# Building a nanobody interface on a PNPOx-family protein

This target offers a binder a mixed surface. Exposed strands present small aliphatic side chains beside aromatic ones, next to a helix where acids and arginines alternate and loops with polar backbone. A good partner must cover the greasy part, satisfy the strand and loop backbone, and avoid placing like charges together.

The target is a pyridoxamine 5'-phosphate oxidase family protein from Chloroflexota, and the sequence may be one domain of it. The binder is a nanobody. Both chains are numbered sequentially, so binder positions do not follow an antibody numbering scheme. Every structure and every verdict on binding here is computed; nothing was measured.

Target: MKQITRNIDLNAARDLLERVPRACIAFAHDDEPWAQPVALVWHDNRYRVGIPQTADLQPDSGQEVVLLVDEGIYFFDLRAIYIRGHVQPTEAPTNVPSGYTWFELLPLKTVAWDYGTLREVNDER

Starting nanobody: EVQLVESGGGLVQTGDSLRLSCAASGSTYDIYPMAWFRQAPGKQRELVARVFGDGSTEYADFAKVRFTISRDTAKQTVYLQMSSLRPEDTAVYYCAVFYFTFAYWGQGTQVTVSS

Computed backbone of the complex, before any changes:
Amino acid sequence: MKQITRNIDLNAARDLLERVPRACIAFAHDDEPWAQPVALVWHDNRYRVGIPQTADLQPDSGQEVVLLVDEGIYFFDLRAIYIRGHVQPTEAPTNVPSGYTWFELLPLKTVAWDYGTLREVNDER
Amino acid sequence: EVQLVESGGGLVQTGDSLRLSCAASGSTYDIYPMAWFRQAPGKQRELVARVFGDGSTEYADFAKVRFTISRDTAKQTVYLQMSSLRPEDTAVYYCAVFYFTFAYWGQGTQVTVSS
């Protein structure tokens, strides 16, 4: 029995949190899934998510959300960090532009993926 | 807020060398990545080189051999040493500092390489 995994050590994907190539959150609203591109500031091991004030929806205080930070153009170049947790309103971080509503994400589960690593293992066969 | 001031651009001939400088003022940014980008007329802005807080570097393929990025953290200054310049290197060169999602840009410095 063979299982395929794309999970990697979180430290191997730490650069995604430092560069933030793109970030979005997903959350439920009226029993429907919603996704929103967001800003992320990861400072002092705190996840602060900025949602544009022009966005159609904001998560509720205490709501469980998923944050995804990812990069890649092709399937086998994809890397991502998935963070599930609860959000609460917070003050804007220093040195950020106006126009965002800020939440702190309190993580419950973090997973990192690297599709390129799986592709390289298969090539050895 | 951070201000970035580029200098060192100008008109040079094919084969010349040129050193660009970018001074950051305001808050200390020595732990955040700094980079050079360039934009030729009618083209998209493209990465030339980046230096991270730990000193590691990243280069575009066209820059790996001919260009060197370096940082003087005491002066909050990043440099781009350009060698063996070609007309295709003609562009406005921009300095940037990255604060997670956000990028802060300088005004740019023109580099023109004649044949």

On the target, Ala39, Leu40, Val41, His43, Tyr100 and Trp102 lie in strands, Arg14, Asp15, Glu18 and Arg19 in helices, and Asn95 to Pro97 in a loop. The starting nanobody reaches them mostly through CDR3, with Phe52 of CDR2 against the target's Arg19.

## P33M

P33M, in CDR1, is a poorer predicted binder than the starting design. Pro33 has no steady contact with the target, and Met33 cannot be placed with confidence. The contacts therefore do not explain the result. The parent sequence stays as it was.

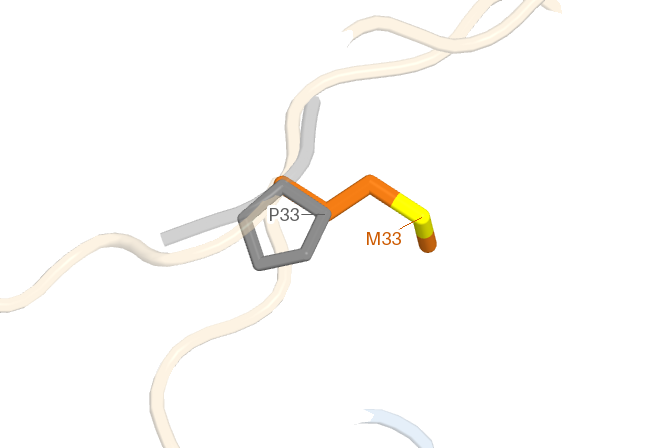
P33M, with the old side chain gray and the new one orange, laid onto the earlier design's pose; no target residue (these would be blue) is close enough to be drawn. Here and below, any dashes link polar atoms that lie close in one sampled model; the description keeps to bonds found in a majority of the models.

## I31N/Y99I

I31N in CDR1 and Y99I in CDR3, made together, are expected to reduce affinity. In the parent sequence Ile31 has no steady contact, while Tyr99 packs against the target's Val41 and Val96. The new design lacks a reliable pose, so neither mutation can be singled out, and the cause stays open. The parent sequence is kept.

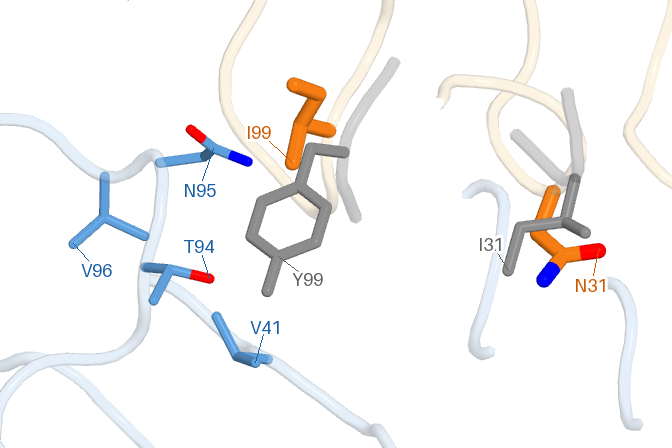
I31N and Y99I, with the target's Val41, Thr94, Asn95 and Val96.

## T101Y/F102L

For T101Y/F102L, in CDR3, the predicted effect is negative. Thr101 packs on the target's Ala39, pairs backbone to backbone with Leu40, and adds a side-chain hydrogen bond to Leu40's backbone. Phe102 fills a pocket formed by the target's Ala39, Val41, Val96, Pro97, Tyr100 and Trp102. The replacements have no trustworthy placement. Leucine's lack of an aromatic ring may be part of the problem, though the pair cannot be separated. Neither mutation is carried forward.

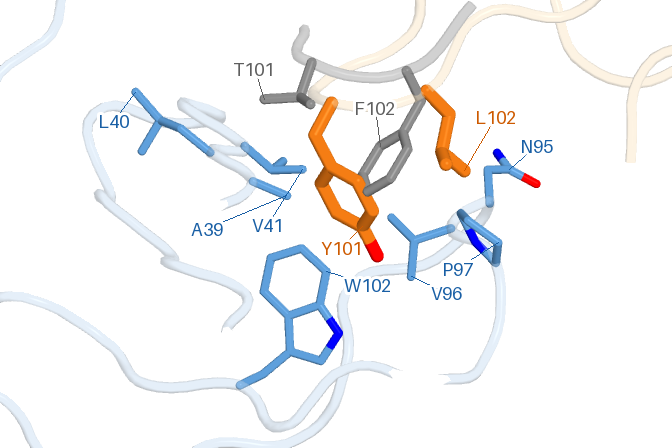
T101Y and F102L laid onto the earlier design's pose, with target residues including Ala39, Leu40, Val41, Pro97 and Trp102.

## Y99F/F100I

Y99F/F100I, two neighbors in CDR3, is predicted to be deleterious. Tyr99 touches the target's Val41 and Val96, and Phe100 spreads over Leu17, Glu18, Val20, Val41 and Trp42. Both replacements are still hydrophobic, yet the model does not settle on a pose for them. Nothing in the contacts accounts for this, and the parent sequence remains unchanged.

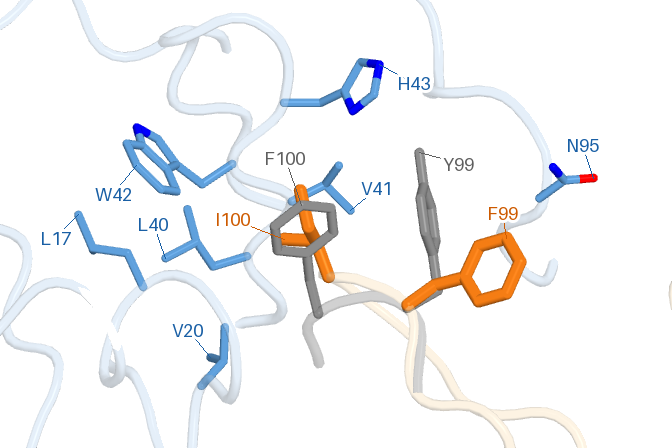
Y99F and F100I laid onto the earlier design's pose, with target residues including Leu17, Val20, Val41 and Trp42.

## F100T/A103G

F100T/A103G, also in CDR3, is again a poorer predicted binder than the parent sequence. Phe100 has the broad packing just described, whereas Ala103 has no steady contact. The variant's pose is uncertain. One plausible reason is that threonine, smaller and more polar, gives up much of that packing with no visible compensation. The starting design is still the parent.

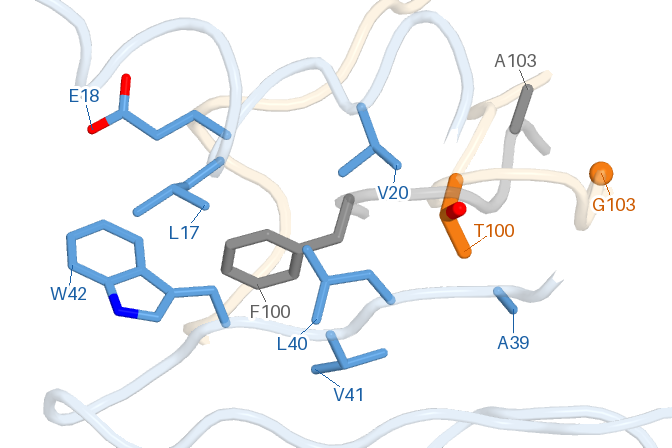
F100T and A103G, with target residues including Leu17, Glu18, Val20, Val41 and Trp42.

## P33M/F100G

P33M/F100G, joining CDR1 and CDR3, is expected to enhance affinity, and both mutations are carried forward. Met33 now packs on the target's Arg19. Gly100 loses the phenylalanine's packing but forms backbone hydrogen bonds with Glu18 and Val20. The whole pose shifts: Phe52 reaches Asp15, the backbone of Gly53 bonds to Glu18, and Phe98 packs on Arg19. Glycine's small size probably helps the backbone come close. P33M alone was unfavorable, but F100G was not tested alone, so the gain belongs to the pair.

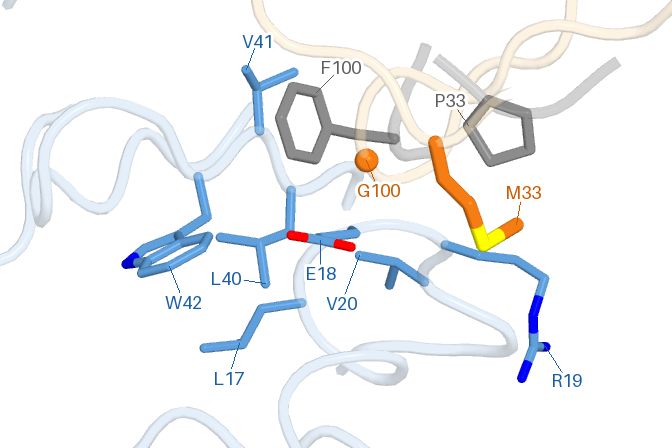
P33M and F100G, with target residues including Glu18, Arg19, Val20, Val41 and Trp42.

## F52Y/G100S

Against this new parent sequence, F52Y in CDR2 with G100S in CDR3 is a far poorer predicted binder. Phe52 packs on the target's Asp15 and Glu18, and Gly100 pairs by backbone with Glu18 and Val20. With both changed, no dependable pose emerges. Even serine's small side chain may crowd the close approach at position 100, but F52Y could equally be responsible. Phe52 and Gly100 stay.

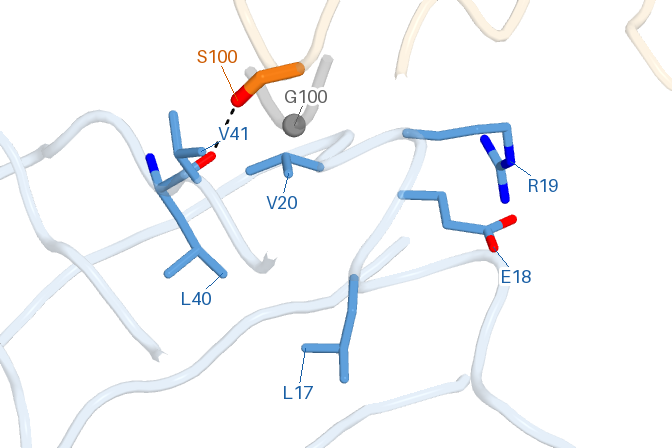
G100S, with target residues including Glu18, Arg19, Val20, Leu40 and Val41.

## G26D/Y99I

G26D in CDR1 with Y99I in CDR3 is predicted to be beneficial, and both enter the parent sequence. Gly26 only grazes the target's Asn95, while Asp26 makes a hydrogen bond to it. Ile99 keeps the packing on Val41 but drops Pro93 and Val96, and Glu1 loses a backbone hydrogen bond to Asn95. A polar side chain facing asparagine is a reasonable source of the gain, although the two mutations are not separated.

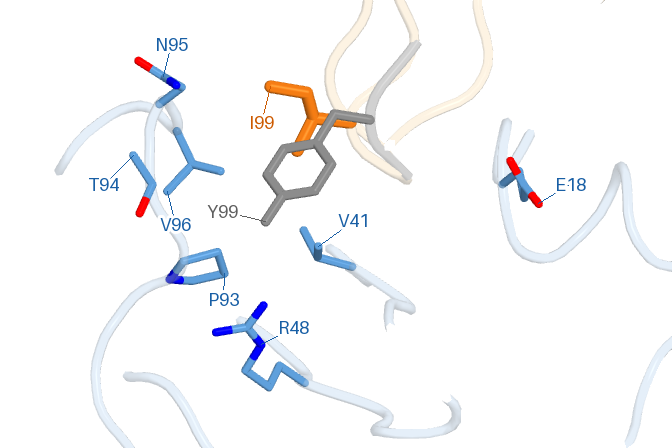
Y99I, with target residues including Val41, Pro93, Thr94, Asn95 and Val96.

## F102S/Y104I

F102S/Y104I, in CDR3, is expected to reduce affinity greatly. In the parent sequence, Phe102 packs among the target's Ala39, Val41, Val96, Pro97, Tyr100 and Trp102, while the Tyr104 side chain hydrogen-bonds to the backbone of Asn95. The variant has no secure pose. Serine is too small and polar to replace the aromatic ring, and isoleucine cannot make the hydrogen bond; either loss could matter. Both original residues are retained.

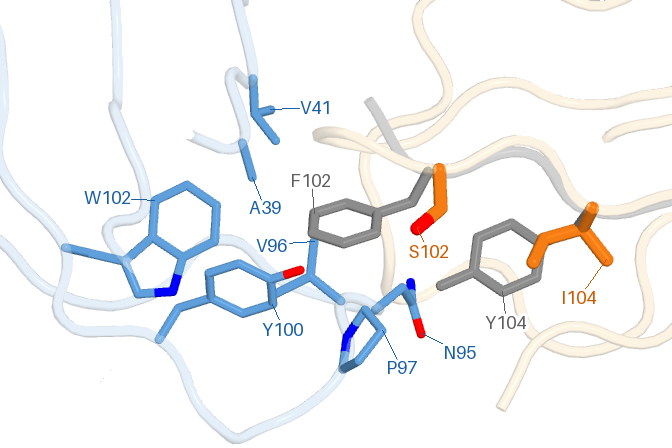
F102S and Y104I laid onto the earlier design's pose, with target residues including Ala39, Asn95, Pro97, Tyr100 and Trp102.

## I31N

I31N, now made alone, is a better predicted binder than its parent sequence and is carried forward. Ile31 and Asn31 both pack on the target's His43, but Tyr32 now joins them there and Phe52 regains Arg19. Against that, Phe98 leaves Arg19, Gly100 loses its backbone bond with Glu18, and Asp54 comes close to Glu18, a like charge. Asparagine's polarity probably suits the histidine better. The same mutation accompanied a poorer result earlier, but in a different background and alongside Y99I.

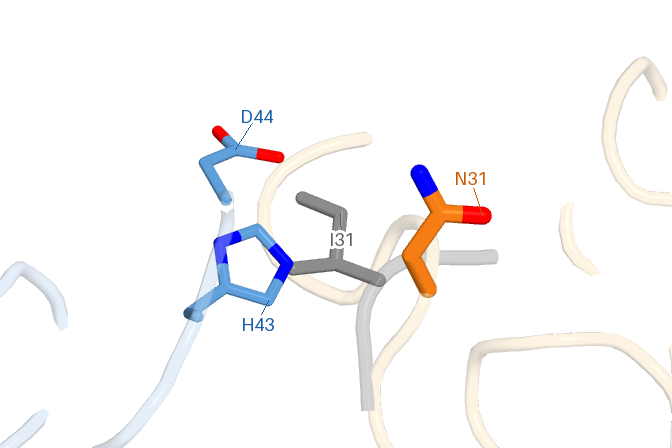
I31N, with the target's His43 and Asp44.

## T101I

The predicted effect of T101I, a single mutation in CDR3, is strongly negative. Ile101 still packs on the target's Ala39 and adds Pro21, but both the backbone pairing with Leu40 and the side-chain hydrogen bond to its backbone disappear. Phe102 also loses Val41. Isoleucine's side chain cannot hydrogen-bond, which probably explains much of the damage. Thr101 remains in the parent sequence.

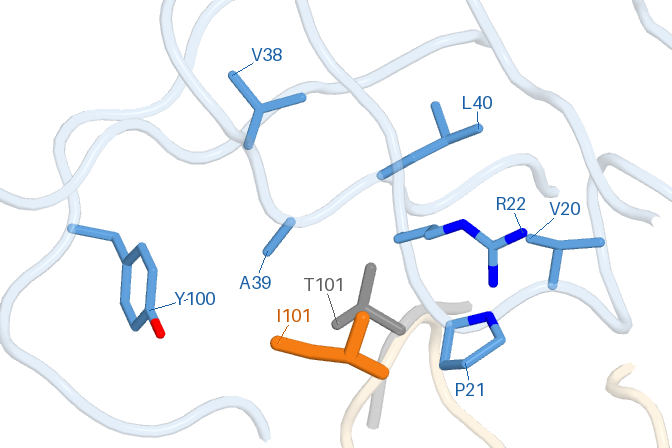
T101I, with target residues including Pro21, Val38, Ala39, Leu40 and Tyr100.

## F52H/I99W

F52H in CDR2 with I99W in CDR3 is predicted to be highly deleterious. His52 keeps the target's Asp15 and Glu18 and gains a hydrogen bond to Glu18, but loses Arg19. Trp99 keeps Val41 and Asn95, adds His43, and hydrogen-bonds to the backbone of Thr94. On contacts alone this looks respectable, so they do not explain so large a drop. The parent sequence is unchanged.

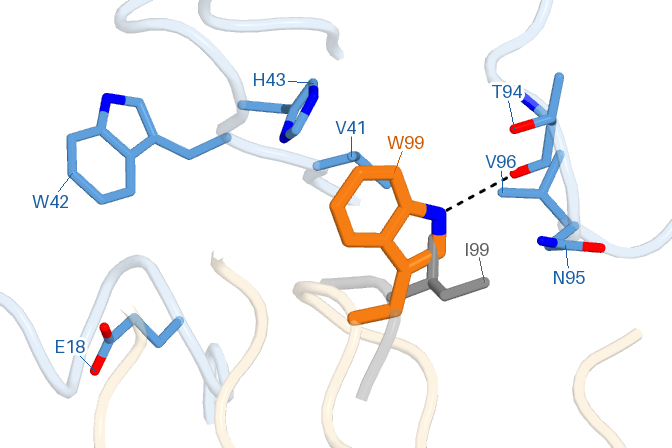
I99W, with target residues including Val41, His43, Thr94, Asn95 and Val96.

## G100Y/F102Y

G100Y/F102Y, in CDR3, is a far poorer predicted binder than the parent sequence. Gly100 sits lightly near the target's Glu18, Arg19, Val20, Leu40 and Val41, and Phe102 occupies its usual hydrophobic and aromatic pocket. No credible pose is found for the two tyrosines. Bulk at position 100 is a likely culprit, but the hydroxyl added at 102 may contribute. Neither change is kept.

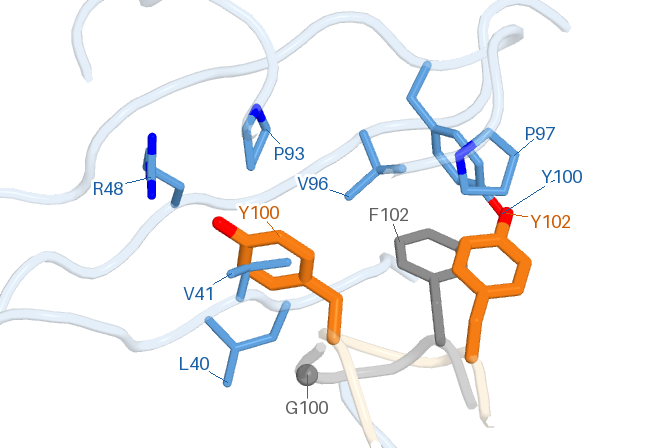
G100Y and F102Y laid onto the earlier design's pose, with target residues including Leu40, Val41, Val96, Pro97 and Tyr100.

## Y29D

Y29D, a single mutation in CDR1, is expected to reduce affinity. Tyr29 makes only a marginal contact with the target's Asn95, and Asp29 makes none. Neighboring Asp30 gains packing and a hydrogen bond on His43, and Asp54 moves away from Glu18, but Phe52 loses Arg19. These mixed changes do not clearly account for the result. Tyr29 stays.

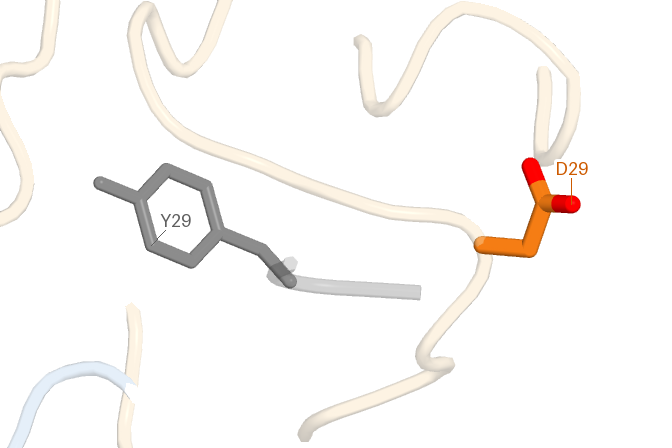
Y29D, with the old binder laid onto the new pose; no target residue is close enough to be drawn.

## T28N/Y32Q

T28N/Y32Q, both in CDR1, carries a large negative predicted effect. Thr28 hydrogen-bonds to the target's Asn95, and Asn28 has no steady contact. Tyr32 packs on Val41 and His43, whereas Gln32 merely skims Glu18 and His43. Glutamine has no aromatic ring to restore that packing, a probable contributor, though the lost hydrogen bond may matter too. The parent sequence keeps Thr28 and Tyr32.

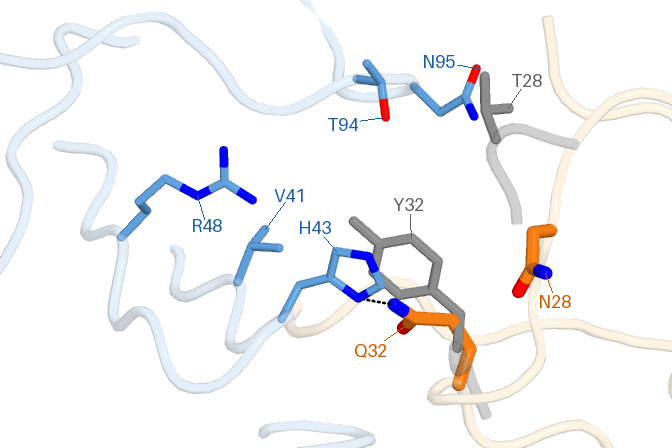
T28N and Y32Q, with the target's Val41, His43, Arg48, Thr94 and Asn95.

## D30H/I99L

D30H in CDR1 with I99L in CDR3 is a poorer predicted binder. Asp30's faint contact with the target's His43 vanishes, and Leu99 holds Asn95 but not Val41. Elsewhere, Met33 gains a backbone hydrogen bond to Glu18, Phe98 packs on Arg19, and Phe52 trades Arg19 for Arg14. Losing Val41 may outweigh these gains, but the evidence is indirect. The parent sequence stands.

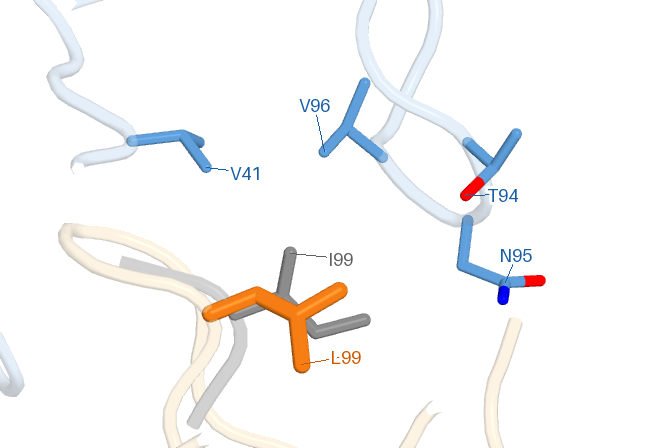
I99L, with the target's Val41, Thr94, Asn95 and Val96.

## The best design

The best design is the one reached with I31N. It carries G26D, I31N, P33M, Y99I and F100G, and is a far better predicted binder than the starting nanobody, with a confidently modelled interface.

Final nanobody: EVQLVESGGGLVQTGDSLRLSCAASDSTYDNYMMAWFRQAPGKQRELVARVFGDGSTEYADFAKVRFTISRDTAKQTVYLQMSSLRPEDTAVYYCAVFIGTFAYWGQGTQVTVSS

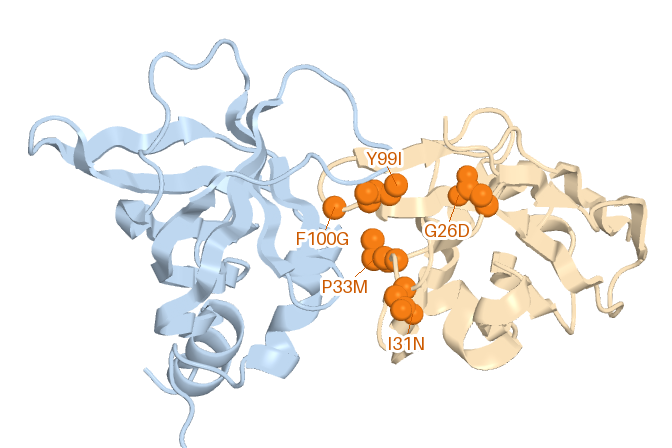
The whole final complex, target pale blue and binder pale orange, with side chains that differ from the start shown as orange spheres.

## What this target wants from a binder

The predictions favor a CDR3 that does two jobs. Position 101 needs a small side chain that can hydrogen-bond: threonine serves the target's Leu40 and Ala39, and isoleucine alone was costly. Position 102 favors phenylalanine in the pocket around Tyr100 and Trp102; leucine, serine and tyrosine all appeared in poorer designs, though always with a second mutation. Tyr104 is worth keeping for its bond to the backbone of Asn95, with similar caution.

At position 100, glycine is favored in the shifted pose, and serine and tyrosine there accompanied large losses. At position 99, isoleucine against Val41 is the best choice seen, but its benefit depends on background and was never isolated.

In CDR1, asparagine at 31 and tyrosine at 32 suit His43, threonine at 28 suits Asn95, and methionine at 33 packs on Glu18 and Arg19 once position 100 is glycine. Asp26 arrived with a gain, but is not among the final model's steady contacts. In CDR2, phenylalanine at 52 covers Asp15, Glu18 and Arg19; tyrosine and histidine both fared much worse, again in pairs.

What to avoid is bulk at position 100, loss of hydrogen bonding at 101, and loss of the aromatic ring at 102. The final model also leaves Asp54 near Glu18 and Arg50 near Arg19, like-charge pairs that remain a plausible weakness.